Side-chain replacements in an antibody Fv modelled against FlbD

The target is the flagellar protein FlbD from the PVC group of bacteria, and the binder is an antibody Fv.

Target sequence: MIKVTDLHGVEYSLNAEQIEKVEQNPDTQIMLLNGHRYYVRESIDDIMARVIQYRAACNAARFVSAVEEQKE

Starting Fv: VH: EVQLVESGGGLVQPGGSLKLSCAASGFTFSPYHIHWVRQASGKGLEWVGRIKNKHNNYATAYAASMRGRLTISRDDSKNTAFLQMNSLKSDDTAMYYCVIRMHTTDIQWGQGTLVTVSS VL: DIVMTQSPLSLSVTPGEPASISCRSSQSLDLNDHYSALEWYLQKPGQSPQPLIYLASYLASGVPDRFSGSGSGTDFTLKIIRVEAEDAGTYYCMQSKDDVYTFGQGTRLEIK

Folding the sequences together gives this model.
Amino acid sequence: MIKVTDLHGVEYSLNAEQIEKVEQNPDTQIMLLNGHRYYVRESIDDIMARVIQYRAACNAARFVSAVEEQKE
Amino acid sequence: EVQLVESGGGLVQPGGSLKLSCAASGFTFSPYHIHWVRQASGKGLEWVGRIKNKHNNYATAYAASMRGRLTISRDDSKNTAFLQMNSLKSDDTAMYYCVIRMHTTDIQWGQGTLVTVSS
Amino acid sequence: DIVMTQSPLSLSVTPGEPASISCRSSQSLDLNDHYSALEWYLQKPGQSPQPLIYLASYLASGVPDRFSGSGSGTDFTLKIIRVEAEDAGTYYCMQSKDDVYTFGQGTRLEIK
């Protein structure tokens, strides 16, 4: 999940795993795999950074769990 | 102040050609797509076509009724868009507007330039 | 191509009375569960069209709150609670899906 801000300044979360495309045209539009489209105030670069941070956090959690399981 | 000023309209004979211009001032228009909309006297609004920005490879689209007779182009260094019209017919007589969507909730219209196609 | 159909094409309203204009599209204009790519414009004689409503229901800046928009899918409505003399003109709905614009035929609003 990543936080985004709608056109009225209200924050909400989107499932980063479901993002198909992000365009800036000229407002940033996020298209989900189900075809729904959302306009957000964040730039395309901000959205990309948040997706990267989300995936990095997910991968770090799996790595820590795998290391702990090997300890005996 | 944000302004869009169309020019290049006038009287032309059927079968003739005209090139319209849309000059933007008060902002840099290069990030935006440029639309053309026309309106015949006493009639409704009709979308003619648009050209996307450089990031979208200047992709064009045209109304089906106009396809093959129009070319939309732009020169971002001059903040200007163009509408080349060929093989003009009397039913192309209209006021031609350029239109820029600056945000989802902010659209700018020019004042229009009149094209009259008459013998 | 998406076809936009307005009704009525002409309306004559006494000042202070409500007005309602319908717009129908040949395809769904929904972007998500919350808003649609549908706009409303007012064109007064000799003027460029001016925006009234964005995304089916978002009031444009400077527009009085006696105007409201509603609808989803293929059916949309513009309402004026109490019509004033300055509201006279021609109203257009427009779809803006996929960076292509299509207008309804227009509805002329006259004040009695």

The site takes in two loop segments (L7 and H8, and N25 to D27), strand residues Q24 and G35 to Y39, and I44 in a helix. Antibody residues are marked VH or VL, and unmarked residues belong to the target. Numbering is sequential along each chain, not Kabat or IMGT.

All structures and outcomes here are model predictions, not experimental measurements. Each mutant is made from, and compared with, the best design so far, called the reference. Initially that is the starting Fv.

1. VL L31V/D33R scores below the reference. Both positions are in CDR-L1. VL L31 forms a backbone-to-backbone hydrogen bond with R37 and rests against R37 and Y39, while VL D33 only grazes H36. The mutant has no reliable pose to inspect. Valine may be too short, or arginine unwelcome so near the positive R37.

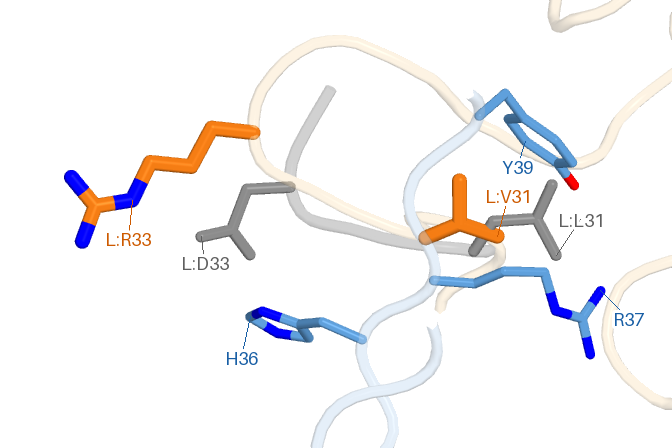
VL L31V/D33R near target H36, R37 and Y39, with old side chains in gray, new ones in orange and target residues in blue. Only one of the repeated predictions is pictured each time, with dashes for its possible hydrogen bonds; only those that persist from model to model count as bonds in the text.

2. VH Y32N with VL L31F ranks worse. The CDR-H1 tyrosine lies against P26, and asparagine offers less surface to that ring. Phenylalanine, meanwhile, may be too bulky for the leucine's place beside R37 and Y39. The model cannot place this mutant confidently, so both ideas are guesses.

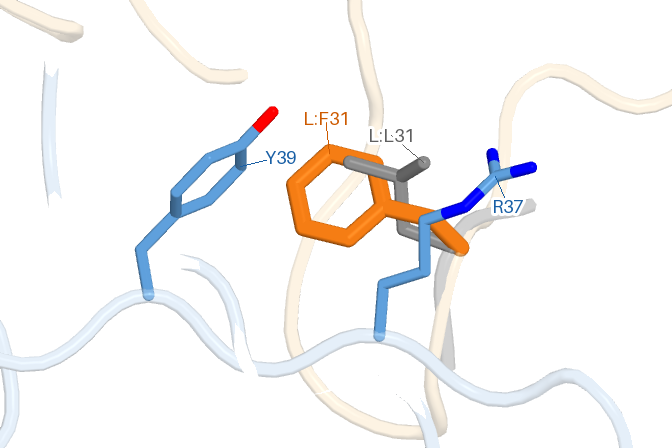
VL L31F with target R37 and Y39.

3. VH Y32F with VL L31G is predicted to be deleterious, again without a dependable pose. Phenylalanine retains the ring that meets P26, whereas glycine removes the whole side chain touching R37 and Y39 and loosens the backbone. That makes the VL replacement the likelier culprit, though it is not tested alone.

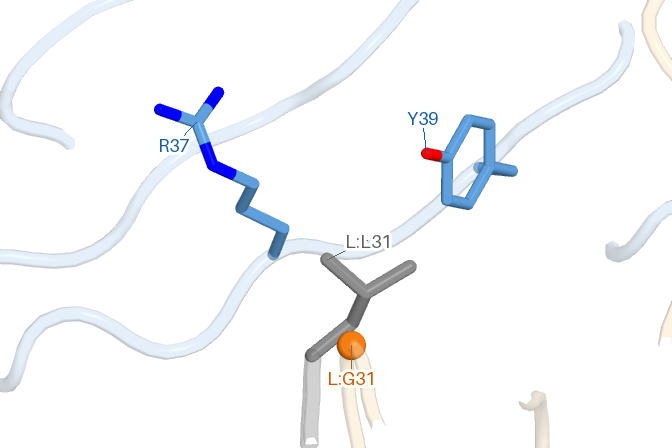
VL L31G with target R37 and Y39.

4. With VH T104S and VL L55F, predicted affinity falls. VH T104, in CDR-H3, hydrogen bonds to D27 through both backbone and side chain, and touches L7 and Y39. Serine keeps the hydroxyl but lacks the methyl group. VL L55, in CDR-L2, hardly reaches those same two residues. The mutant's pose is too uncertain to show which change matters.

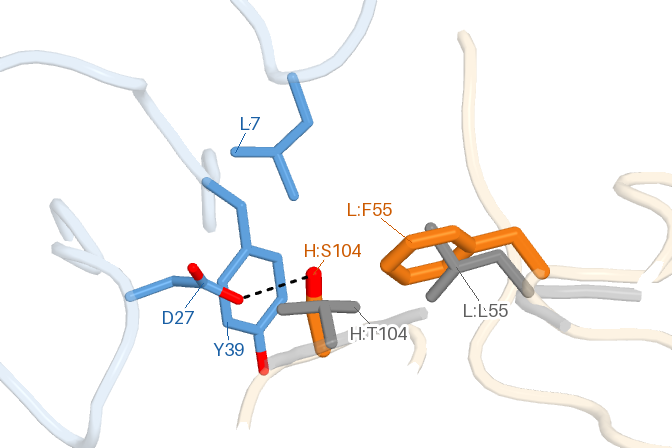
VH T104S and VL L55F with target L7, D27 and Y39.

5. VL L31H/Y58H ranks worse and yields no trustworthy complex. One histidine puts a polar ring where leucine meets R37 and Y39, and the other shortens the CDR-L2 side chain lying against H8. Every mutant that alters VL L31 has fallen short so far, but always with a second replacement present.

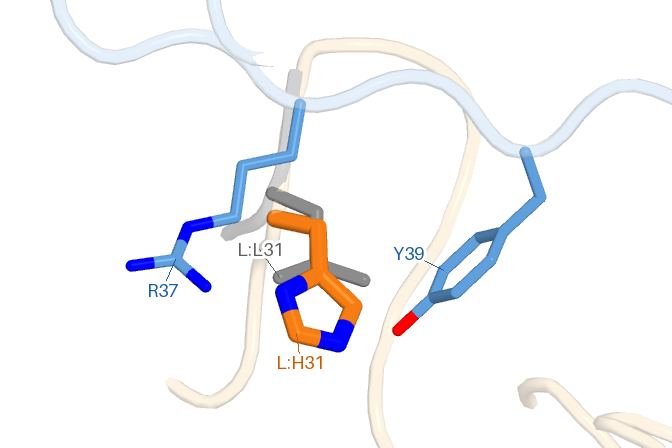
VL L31H with target R37 and Y39.

6. VL Y35P/D98I scores far below the reference. VL Y35, in CDR-L1, touches Y39 and hydrogen bonds to its backbone, and VL D98, in CDR-L3, forms a salt bridge with R37. Proline has no hydroxyl and isoleucine no charge, so two polar links to the target strand are probably lost together. No convincing pose emerges.

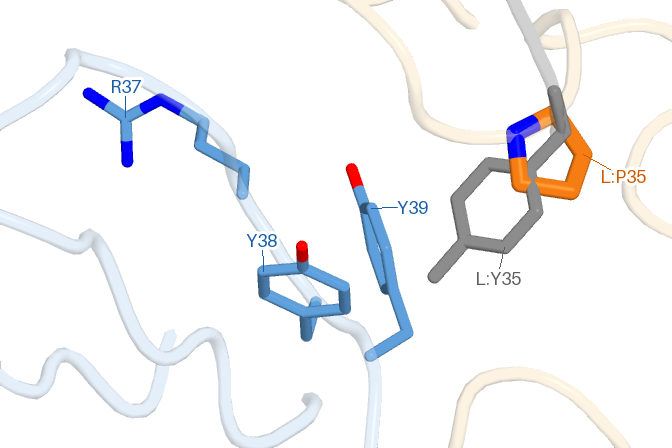
VL Y35P with target R37, Y38 and Y39.

7. VH R101Q with VL L55F ranks better and becomes the reference. In CDR-H3, glutamine settles against P26, which arginine only brushed, and VL F55 makes fuller contact with L7 and Y39. VH H33 now also touches P26, VH H103 leans on D27, and VH K52 hydrogen bonds to N25. In exchange, VH Y32 leaves P26, VH T104 leaves L7 and VL Y35 stops resting against Y39. Since VL L55F also appears in mutant 4, either serine was the problem there or glutamine brings the benefit here, or both.

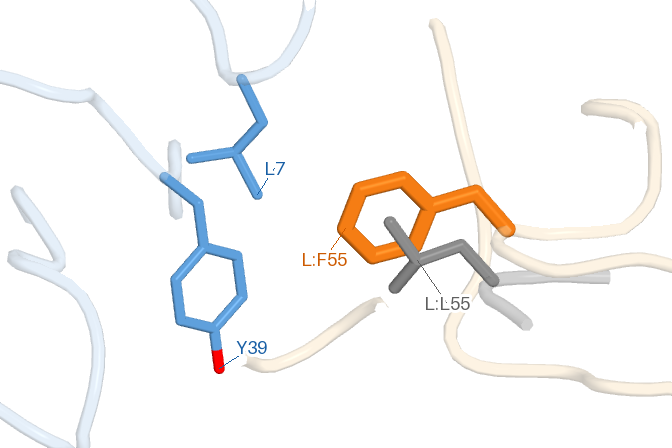
VL L55F with target L7 and Y39.

8. Computed binding goes up with VH T104V and VL S96N, and both are carried forward. Valine gives up the side-chain hydrogen bond to D27 but keeps the backbone one and the contact with Y39. Taken with the serine mutant, this suggests that a branched, nonpolar shape matters more here than a hydroxyl. Neither residue at VL 96 in CDR-L3 touches the target consistently, but neighbouring VL K97 gains a backbone hydrogen bond to R37, so asparagine may contribute indirectly.

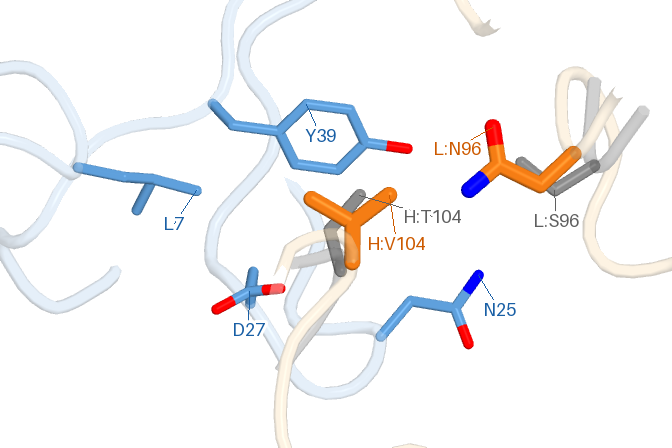
VH T104V and VL S96N with target L7, N25, D27 and Y39.

9. VL K97W is predicted to be neutral, so lysine stays. Tryptophan preserves the backbone hydrogen bond and the contact with R37 while removing a positive charge close to it. However, the VL D98 salt bridge disappears, and VL Y35 swaps its hydrogen bond from the Y39 backbone to D6. The gains and losses may simply cancel.

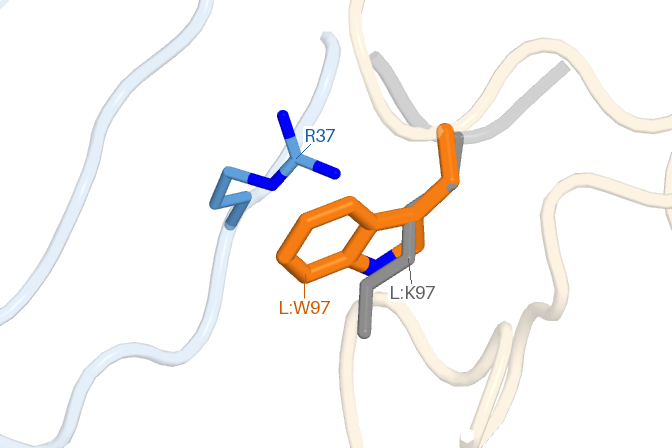
VL K97W with target R37.

10. Predicted affinity falls sharply for VH K52G with VL Y35R. Glycine removes the CDR-H2 side chain that hydrogen bonds to N25. Arginine replaces the tyrosine bonded to the Y39 backbone and may bring positive charge near R37. With no reliable pose the effects cannot be separated, although both mutants that replace VL Y35 suffer large drops.

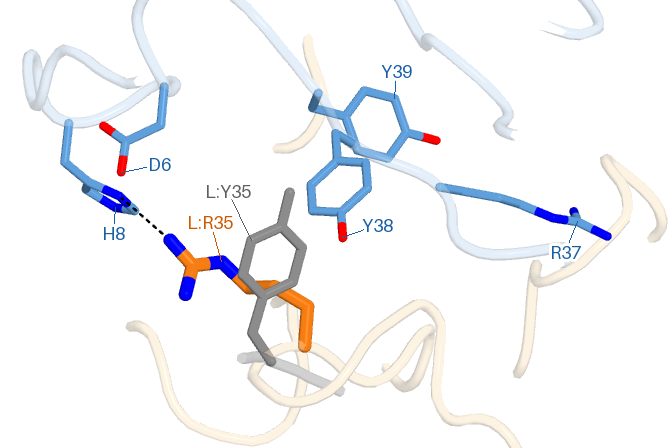
VL Y35R with target D6, H8, R37, Y38 and Y39.

11. VL N32Q/D99T ranks far worse, and its placement is uncertain. VL N32, in CDR-L1, fits against H36 and Y38 and hydrogen bonds to the R37 backbone. Glutamine has the same amide, but one extra methylene could push it out of position. Threonine also removes the CDR-L3 carboxylate that hydrogen bonds to N25.

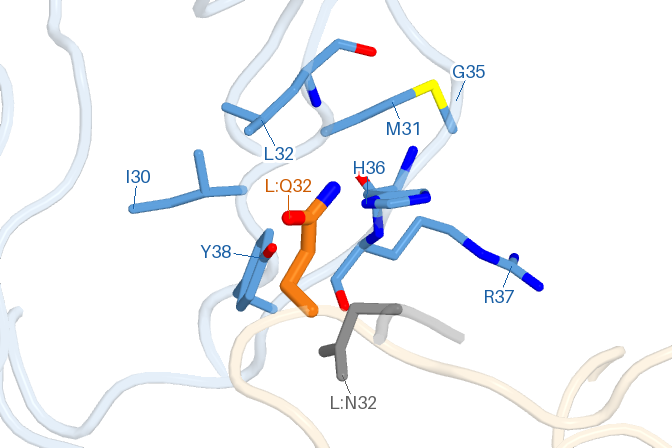
VL N32Q laid onto the reference pose, with nearby target residues including H36, R37 and Y38.

12. VH H33F scores above the reference and takes its place. This CDR-H1 residue loses its hydrogen bond to N25 but remains against N25 and P26. In CDR-H2, VH N53 and VH N56 gain hydrogen bonds to Q24, and VL F55 picks up contact with L7. As a lone replacement, phenylalanine earns the credit, probably because a nonpolar ring suits the proline surface and lets neighbouring loops settle.

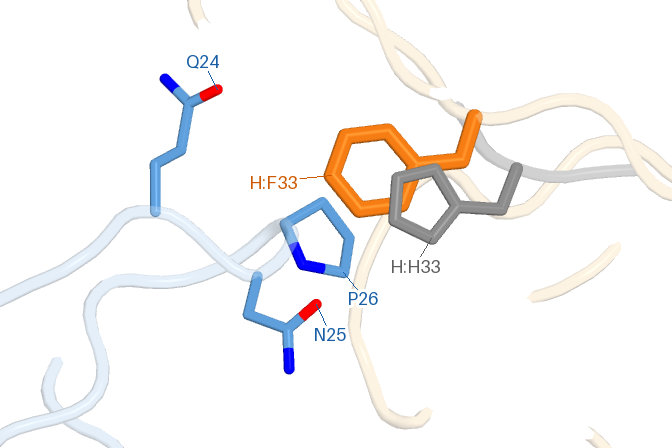
VH H33F with target Q24, N25 and P26.

13. VL D33E leaves computed binding about the same and is not kept. The longer glutamate hydrogen bonds to H36 and Y38 and lies against Y38, where aspartate only skimmed H36. Elsewhere, VH N56 loses a hydrogen bond to Q24. Extra contacts on a flexible side chain need not add up to a net gain.

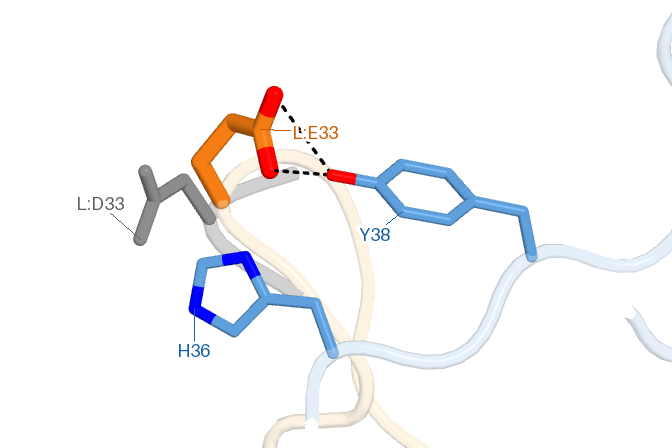
VL D33E with target H36 and Y38.

14. VH P31T is predicted to be strongly deleterious. This CDR-H1 proline has no lasting target contact, and threonine only just reaches N25, but the surroundings shift. VH F33 loses P26, while VH N53 and VH H55 lose Q24. New interactions (VH Y32 with P26, the VH F33 backbone with N25, and a salt bridge from VH K52 to E23) do not compensate. Proline probably holds the loop in a useful shape.

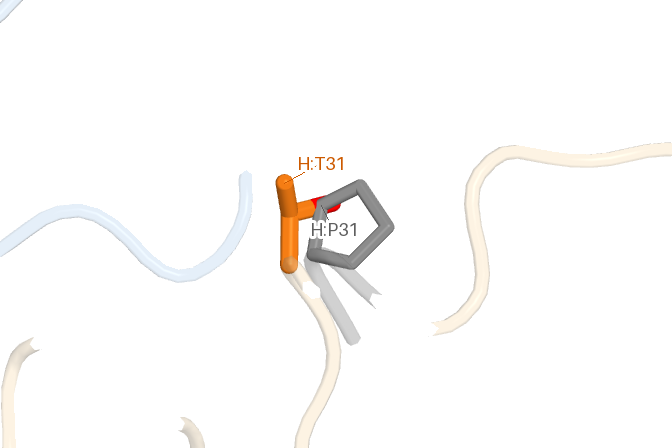
VH P31T, with the old binder laid onto the new pose and no target residue close enough to draw.

15. VH Y32A/T105Y ranks better, giving a new reference. VH Y32 no longer contacts the target steadily, and neither does alanine. In CDR-H3, tyrosine lies against L7, which threonine scarcely reached, and VH V104 now meets L7 too. VH H55 loses contact with Q24, and VH N56 its bond to the Q24 backbone. Better coverage of the hydrophobic leucine is a plausible explanation, though alanine's share is unknown.

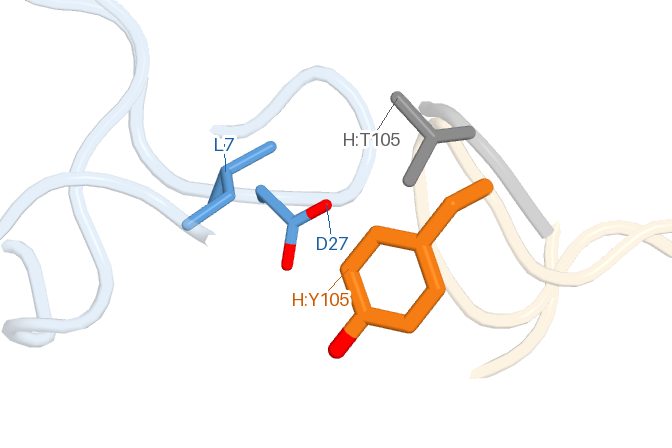
VH T105Y with target L7 and D27.

16. Computed binding goes down steeply with VH Y105R and VL L31I. Arginine trades the ring's contact with L7 for a hydrogen bond to its backbone, and sits near the like-charged R41. Isoleucine retains the leucine's contacts with R37 and Y39, although VL Y35 switches from the Y39 backbone to D6. Around Q24, VH H55 regains contact and VH N56 shifts its bond to the backbone. The contacts point mainly to arginine, without clearing isoleucine.

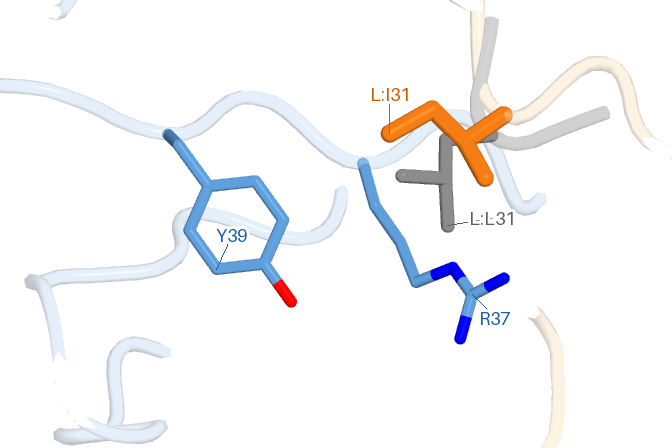
VL L31I with target R37 and Y39.

17. VL F55L scores level with the reference, so phenylalanine stays. Restoring leucine keeps the contact with Y39 and loses that with L7, perhaps cheaply because VH V104 and VH Y105 also cover L7. This hints that VH R101Q drove the gain in mutant 7, although the background has changed since.

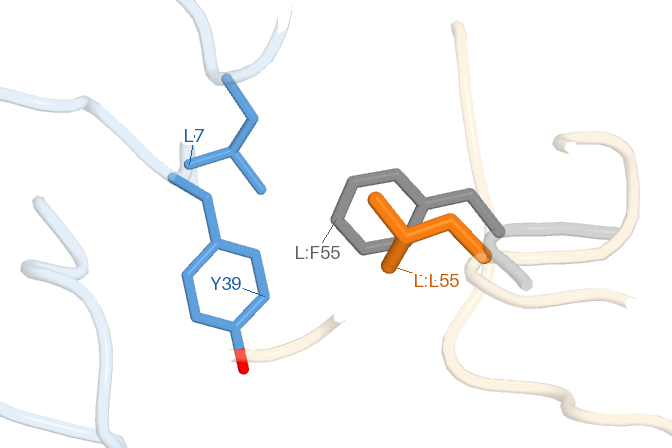
VL F55L with target L7 and Y39.

The best design overall is mutant 15, carrying VH Y32A/H33F/R101Q/T104V/T105Y and VL L55F/S96N. It ranks far better than the starting Fv, and its predicted interface is confident.

Final Fv: VH: EVQLVESGGGLVQPGGSLKLSCAASGFTFSPAFIHWVRQASGKGLEWVGRIKNKHNNYATAYAASMRGRLTISRDDSKNTAFLQMNSLKSDDTAMYYCVIQMHVYDIQWGQGTLVTVSS VL: DIVMTQSPLSLSVTPGEPASISCRSSQSLDLNDHYSALEWYLQKPGQSPQPLIYFASYLASGVPDRFSGSGSGTDFTLKIIRVEAEDAGTYYCMQNKDDVYTFGQGTRLEIK

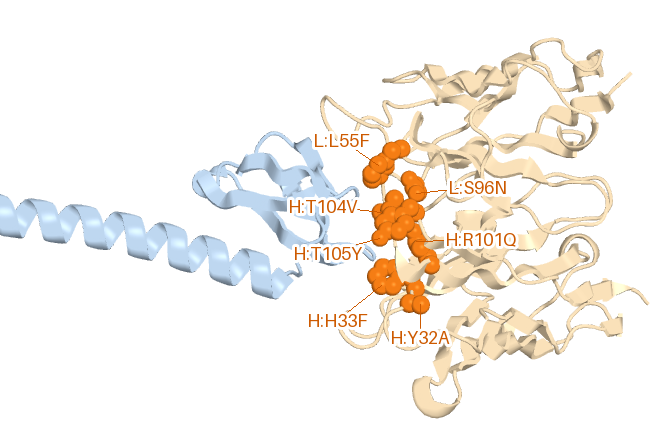
The final complex, with the target in pale blue, the binder in pale orange and side chains that differ from the start as orange spheres.

Along the target strand from H36 to Y39, the predictions favor keeping the original VL contacts: leucine at VL 31, asparagine at VL 32 and tyrosine at VL 35, all hydrogen bonded to the target backbone, with an acid at VL 98 facing R37. That evidence comes from paired replacements, so no one residue is shown to be essential. VL Y58 and the framework residue VL Y54 supply aromatic contacts to H8 in the final model.

Around L7 and Y39, they favor nonpolar surface: valine at VH 104, an aromatic ring at VH 105, and phenylalanine or leucine at VL 55. On the Q24 to D27 stretch, they favor phenylalanine at VH 33 and glutamine at VH 101 against P26, with VH N53 and VH N56 hydrogen bonding to Q24, and VH H103 and the VH 104 backbone to D27.

The predictions argue against replacing VH P31, despite its lack of direct contact, and more tentatively against adding positive charge near R37 or R41. They also give little reason to chase hydrogen bonds for their own sake, since two of the improved mutants give one up for a nonpolar side chain.